Scientist: The target is a bacterial HigA-family addiction module antidote protein: MRKTAKRRPPVHPGEILREEFMKGRDLSAYALSKGLGVPAPRVNDLINEKRGLSPDTARRLAAYFGNSVEFWMGLQADYEIELERDKCSDEELHAIVNAPSG

The starting binder is a nanobody: EVQLVESGGGLVQPGGSLRLSCAASGFTVSTNNVGWFRQAPGQEREFVALIYKYRSLTDYEDSAKGRFTISRDNAKNTVYLQMNSLKPEDTGVYFCAAQKPGGWGRGDFAYWGQGTQVTVSS

Computed backbone of the complex, before any changes:
């Protein structure tokens, strides 16, 4: 019996920013922080996946790269959803759903 | 030579649906950012939708959200735009476009198709 494929890690918004938006054009974290008008640590923590993507940062990224705020906020939302799949057991969730007696 | 050939346009009533196709040659749709733009008579070309090469992420202009879906079929080297709940405001020529290397966001498109007409009217 084959084992199921190993579950891939959740995709952090910082990975997308780093790999799709910065890597191909040699855009440094410093240059991006200047463009966004935020402190360099905010950008560094985001691309190193130490910090989540806030609505403020999402709006700034959308303005800078010319895409939608919904694109960026969607990345963060998807990331948070995937993290929760790893934290809460099926048994624990099942108990909540069965709150009505019967 | 890079070529993009759109098809699937036509006349449809409000509330209807169309699926546009963009057949690519001279490059691979899975390794390039590909988008759709539209142009109404007398207006500038405007962004509609984009599918990124990285993880097939998508981005849409505000009026397209929830109604349009961009996708790709790597085996056919083709990108699609499924348009549902069409409105008269969606009328225009729809262009498929590919982003130049190093391009980002909704801009920096270097390769364009000839366009396909979409008309939404009673």

Where do they meet?

Colleague: The structures and binding effects here are all predictions, not experimental measurements. Numbering runs sequentially along each chain, without an antibody scheme. The binder's CDR2 loop covers a helical target surface, where acidic Glu15, Glu19 and Glu20 adjoin hydrophobic Ile16, Phe21, Phe71 and Leu75. CDR3 reaches the target's Arg25 and Phe65 through Asn67.

Scientist: In CDR2, Tyr54 hydrogen-bonds to target Glu15 and rests against it, Ile16, Glu19 and Glu20. What does Tyr54→Ser do?

Colleague: Predicted affinity falls sharply, and no reliable complex emerges. In this setting, the loop probably depends on the ring's broad contact.

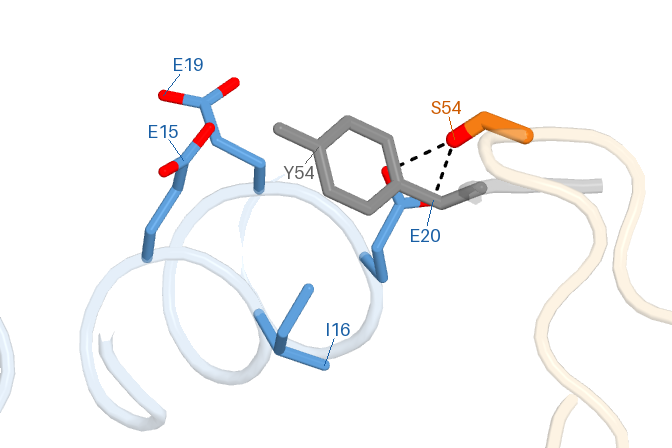
Tyr54→Ser beside target Glu15, Ile16, Glu19 and Glu20, with the old side chain gray, the new one orange and target residues blue. Throughout, dashed lines are the polar contacts of just the one model drawn; only those that persist from model to model count as bonds in the text.

Scientist: And Arg55→Tyr? This CDR2 arginine forms a salt bridge with target Glu15 and touches Val11, though it sits near the target's positive Arg8.

Colleague: It is predicted to impair binding severely, leaving the binder's placement uncertain. Losing the salt bridge may cost more than relieving the repulsion gains.

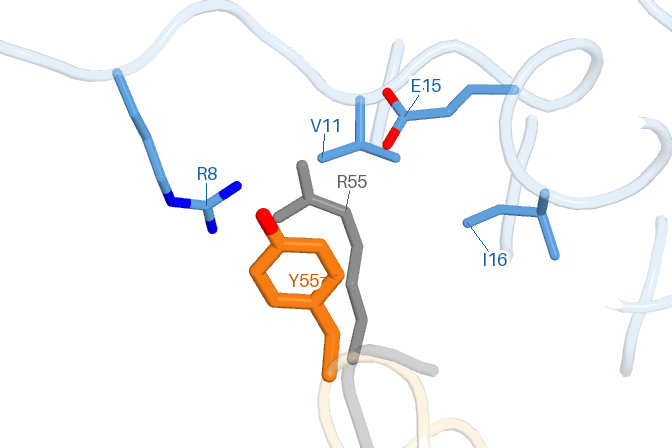
Arg55→Tyr, overlaid on the earlier pose, with target Arg8, Val11 and Glu15.

Scientist: In CDR3, Trp104 lies against target Arg25, Leu27 and Phe65. What about Trp104→Val?

Colleague: The modelled interaction gets stronger, making this the best design so far. Valine keeps the Arg25 and Phe65 contacts and trades Leu27 for target Phe21. A compact, branched side chain may fit more easily beside the two phenylalanines.

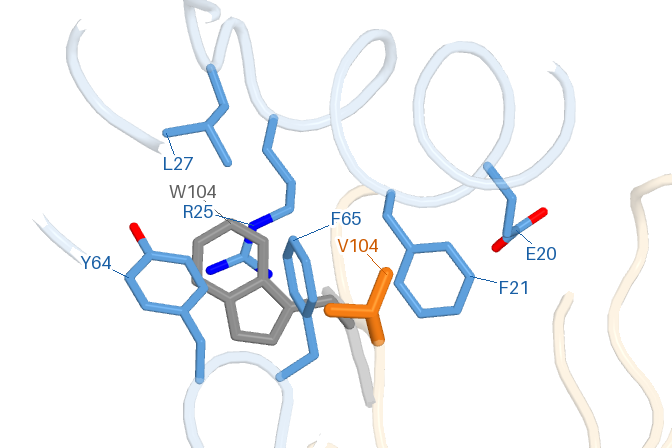
Trp104→Val with target Phe21, Arg25, Leu27 and Phe65.

Scientist: With Val104 carried forward, what about Gly107→Arg, at a CDR3 position with no consistent target contact?

Colleague: It is predicted to be neutral and is not kept. Arginine only grazes target Tyr64 and Phe65, probably too lightly to matter.

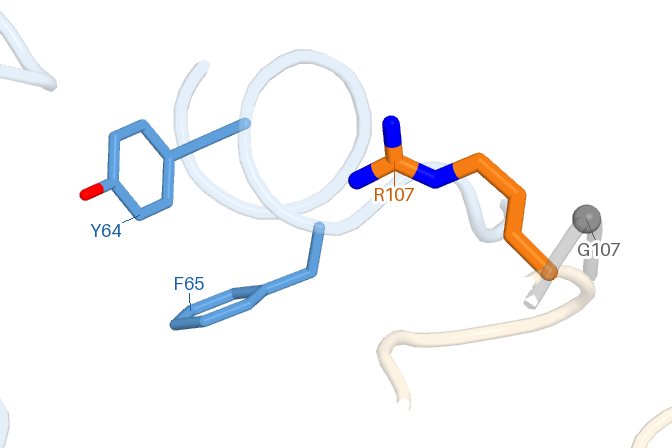
Gly107→Arg with target Tyr64 and Phe65.

Scientist: Another mutant combines Tyr52→Phe, Tyr54→Ile and Val104→Leu. CDR2's Tyr52 contacts target Glu20, Phe21 and Phe71, Tyr54 bonds to target Glu15, and Val104 meets target Phe21, Arg25 and Phe65.

Colleague: Together they are computed to be unfavorable. Phe52 preserves the packing, but Ile54 loses Glu15 and Leu104 loses both phenylalanines. Binder Arg55 gains a hydrogen bond to target Pro9's backbone, while binder Gly102 loses one to Arg25. The lost contacts plausibly matter, but no mutation can be singled out.

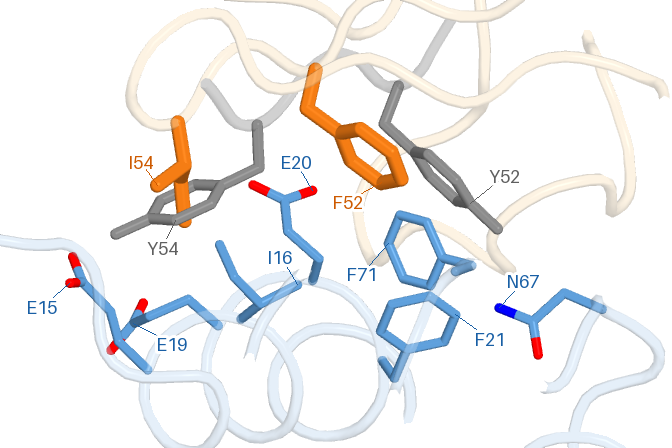
Tyr54→Ile and Tyr52→Phe with target Glu15, Glu20, Phe21 and Phe71.

Scientist: How does Tyr54→Ser fare alongside Val104? The tyrosine still spans target Glu15, Ile16, Glu19 and Glu20.

Colleague: It is predicted to be strongly deleterious. Serine hydrogen-bonds to Glu20 but reaches none of the other three, and Val104 loses target Phe65. Apparently nothing in this mutant compensates for the missing ring.

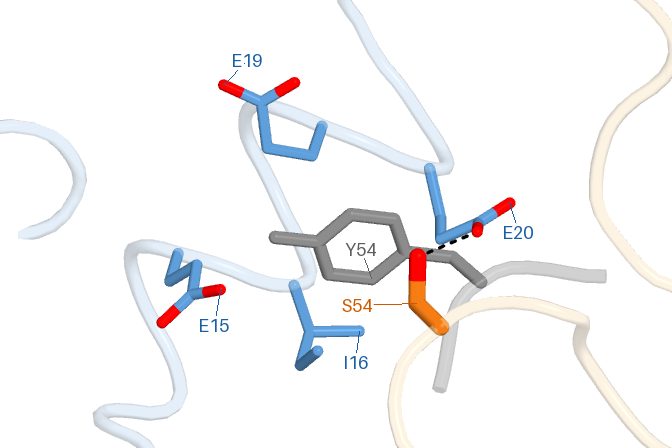
Tyr54→Ser with target Glu15, Ile16, Glu19 and Glu20.

Scientist: What of Asn33→Lys, Arg55→Met and Val104→Leu? CDR1's Asn33 hydrogen-bonds to target Glu20, Arg55 pairs with target Glu15, and Val104 touches target Phe21, Arg25 and Phe65.

Colleague: The modelled interaction gets much weaker, with no dependable structure to inspect. Methionine cannot form the salt bridge, a possible cause, though either accompanying mutation could contribute.

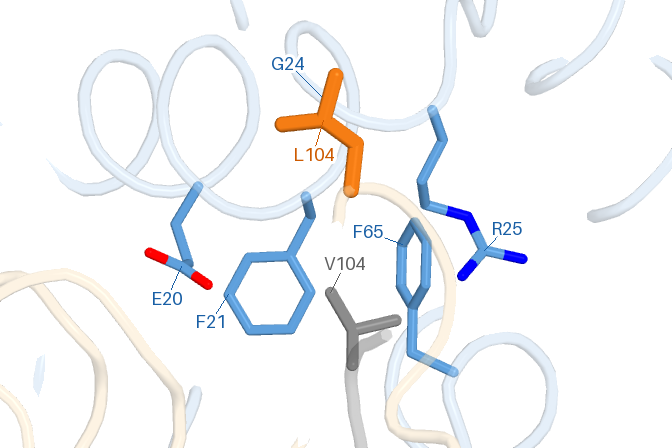
Val104→Leu, overlaid on the earlier pose, with target Phe21, Arg25 and Phe65.

Scientist: And Lys53→Trp, Tyr54→Ile and Val104→Phe? CDR2's Lys53 forms a salt bridge with target Glu20, Tyr54 lies along the same helix, and Val104 sits by the target's phenylalanines.

Colleague: Predicted affinity drops steeply, and the binder cannot be placed convincingly. Lost polar contacts and added bulk could both be responsible.

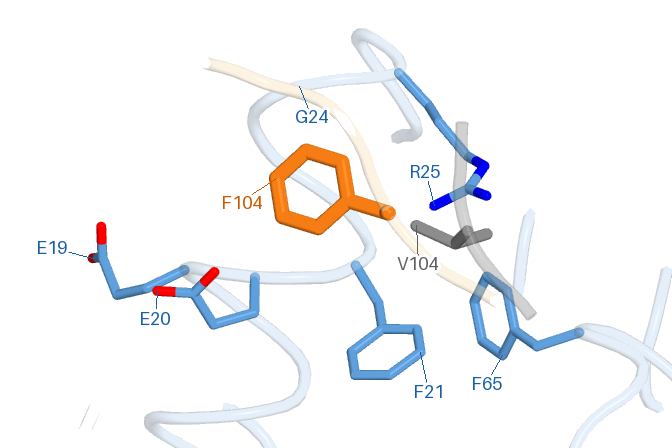
Val104→Phe with target Phe21, Arg25 and Phe65.

Scientist: In CDR3, Gly102's backbone hydrogen-bonds to target Arg25. What happens with Gly102→Glu?

Colleague: Predicted affinity is about unchanged, so glycine stays. Glutamate merely brushes target Gly24 and Arg25, without the backbone bond or a salt bridge. Nearby opposite charges do not necessarily pair.

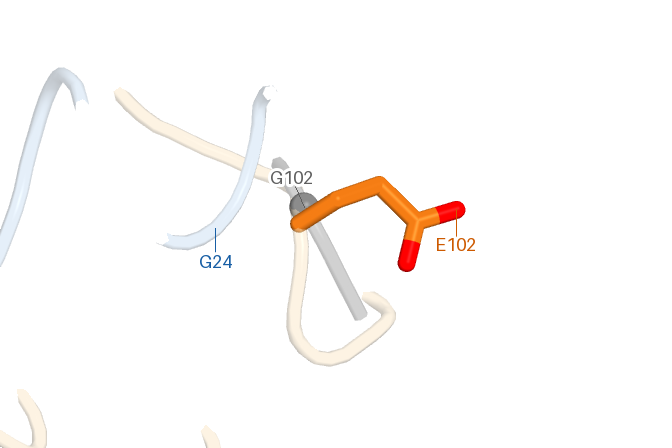
Gly102→Glu with target Gly24.

Scientist: Consider Arg55→His, Leu57→Ile and Gly102→Leu. Arg55 and Gly102 engage target Glu15 and Arg25 respectively, while CDR2's Leu57 nestles against target Ile16, Phe71 and Leu75.

Colleague: That combination is computed to be highly unfavorable and yields no trustworthy arrangement. Histidine is mostly uncharged at neutral pH, so the salt bridge is again a suspect, though its effect is not isolated.

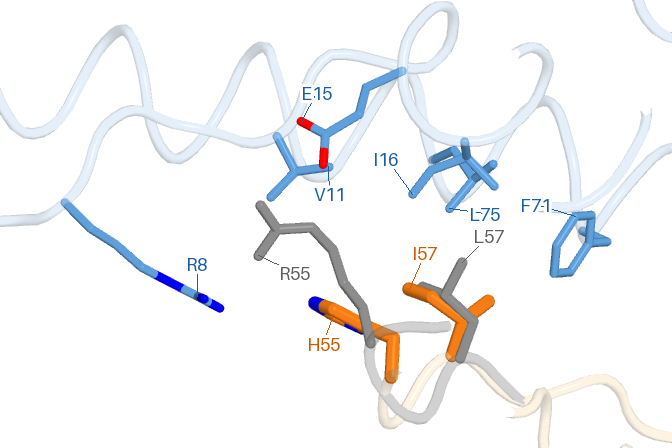
Arg55→His and Leu57→Ile, overlaid on the earlier pose, with target Glu15, Ile16, Phe71 and Leu75.

Scientist: Tyr54 touches three target glutamates and Ile16. What does Tyr54→Lys give?

Colleague: A large fall in predicted affinity, with the binding geometry unresolved. A complementary charge seems unable to replace the ring's packing and hydrogen bond here.

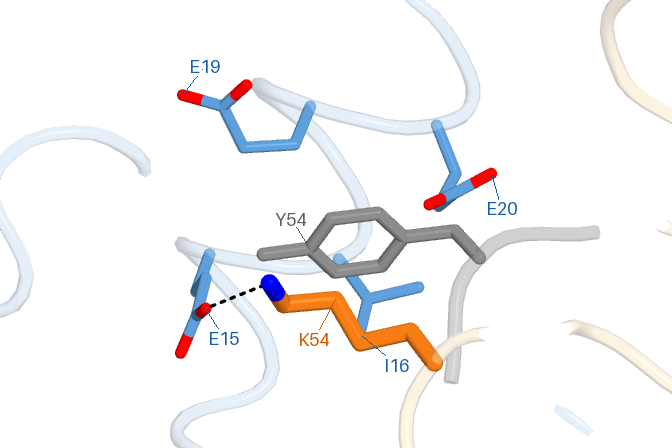
Tyr54→Lys with target Glu15, Ile16, Glu19 and Glu20.

Scientist: What about Lys53→Trp, Ser56→Gly and Leu57→Val, all in CDR2? Lys53 pairs with target Glu20, Ser56 has no lasting contact, and Leu57 covers the hydrophobic patch around target Phe71.

Colleague: They are predicted to impair binding. Trp53 only skims Glu20, Gly56 has no steady partner, and Val57 retains the patch. Binder Asn33 loses its Glu20 bond, and target Ile16 touches binder Arg55 instead of Tyr54. Disruption around Glu20 is a plausible explanation.

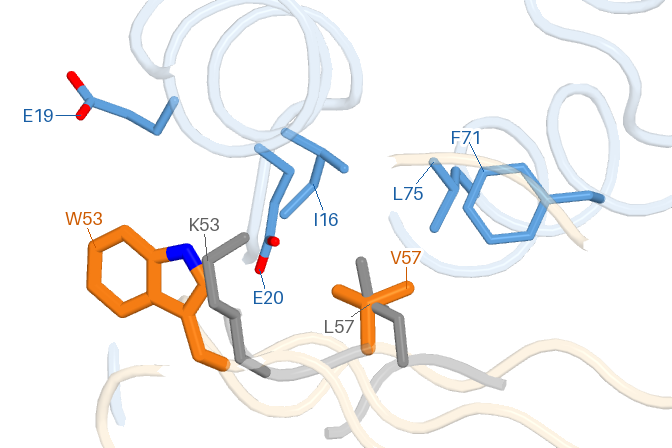
Leu57→Val and Lys53→Trp with target Ile16, Glu20, Phe71 and Leu75.

Scientist: And Lys53→Arg alone, at that salt bridge to target Glu20?

Colleague: The modelled interaction gets weaker. The bridge survives, but in CDR3, Gly102, Val104 and Arg106 lose contacts with target Arg25, Phe65 and Asn67 respectively. Accommodating the larger charged group may shift the binder.

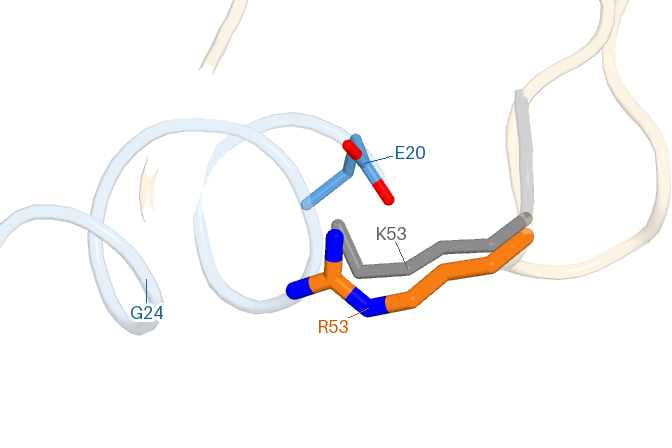
Lys53→Arg with target Glu20 and Gly24.

Scientist: What does Leu57→Val do by itself, where leucine meets target Ile16, Phe71 and Leu75?

Colleague: Predicted affinity rises, and Val57 joins Val104 in the best design so far. Valine touches the same residues, so the contacts do not explain the gain. Its benefit was hidden in the earlier combination.

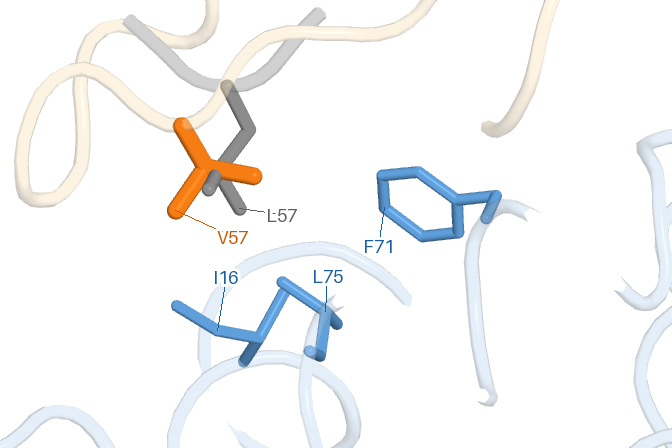
Leu57→Val with target Ile16, Phe71 and Leu75.

Scientist: Arg55 now contacts the target's Pro9 backbone, Val11 and Glu15, still near Arg8. How about Arg55→Lys?

Colleague: It is predicted to be neutral, and arginine stays. Lysine keeps only the Glu15 salt bridge and avoids Arg8, while binder Arg106 gains a hydrogen bond to target Ser68. This suggests positive charge is the main requirement at 55.

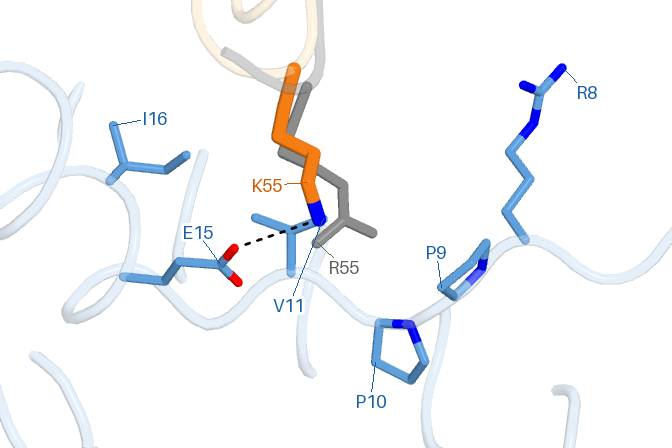
Arg55→Lys with target Arg8, Pro9, Val11 and Glu15.

Scientist: What about Tyr54→Ser, Ser56→Gly and Gly107→Arg together? Tyr54 spans target Glu15, Ile16, Glu19 and Glu20, and the other two lack stable contacts.

Colleague: They are predicted to improve binding, and all are kept. Ser54 hydrogen-bonds to Glu20 through backbone and side chain, binder Arg55 adds packing against Glu15, and Arg107 approaches the like-charged target Arg25. These contacts do not readily explain the reversal for serine. Glycine might let the loop settle differently beside Val57, but no single mutation can take the credit.

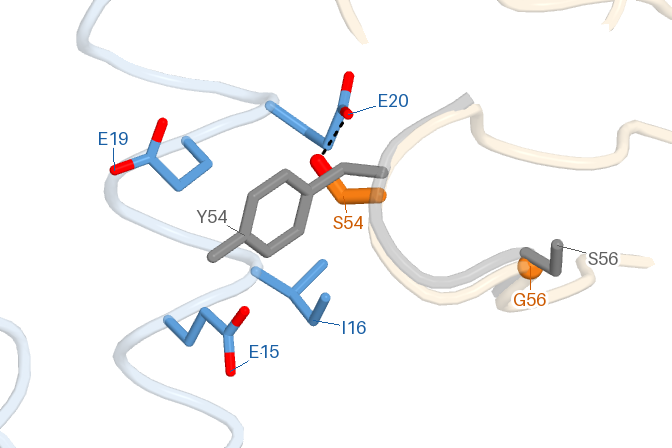
Tyr54→Ser and Ser56→Gly with target Glu15, Ile16, Glu19 and Glu20.

Scientist: Which design ranks highest overall?

Colleague: The one carrying Tyr54→Ser, Ser56→Gly, Leu57→Val, Trp104→Val and Gly107→Arg, with a confidently modelled interface and predicted binding far better than the start: EVQLVESGGGLVQPGGSLRLSCAASGFTVSTNNVGWFRQAPGQEREFVALIYKSRGVTDYEDSAKGRFTISRDNAKNTVYLQMNSLKPEDTGVYFCAAQKPGGVGRRDFAYWGQGTQVTVSS

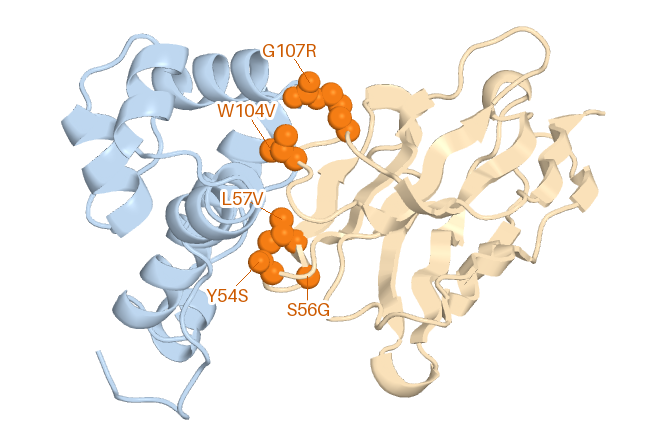
The whole final complex, target pale blue and binder pale orange, with side chains that differ from the start as orange spheres.

Scientist: So what does this target want from a binder?

Colleague: The predictions favor polar partners for its glutamates and compact side chains on its hydrophobic patches. Binder Asn33, Lys53 and Ser54 surround target Glu20, and arginine or lysine at 55 pairs with target Glu15. Binder Tyr52 lays an aromatic ring against target Phe21 and Phe71, while valine suits both 57 and 104.

They disfavor arginine at 53, and every mutant that removes the positive charge at 53 or 55, or enlarges Val104, ranks lower, though many carry other mutations. Avoid replacing Tyr54 on its own: serine there is favored only in the design that also has Gly56, Val57 and Arg107.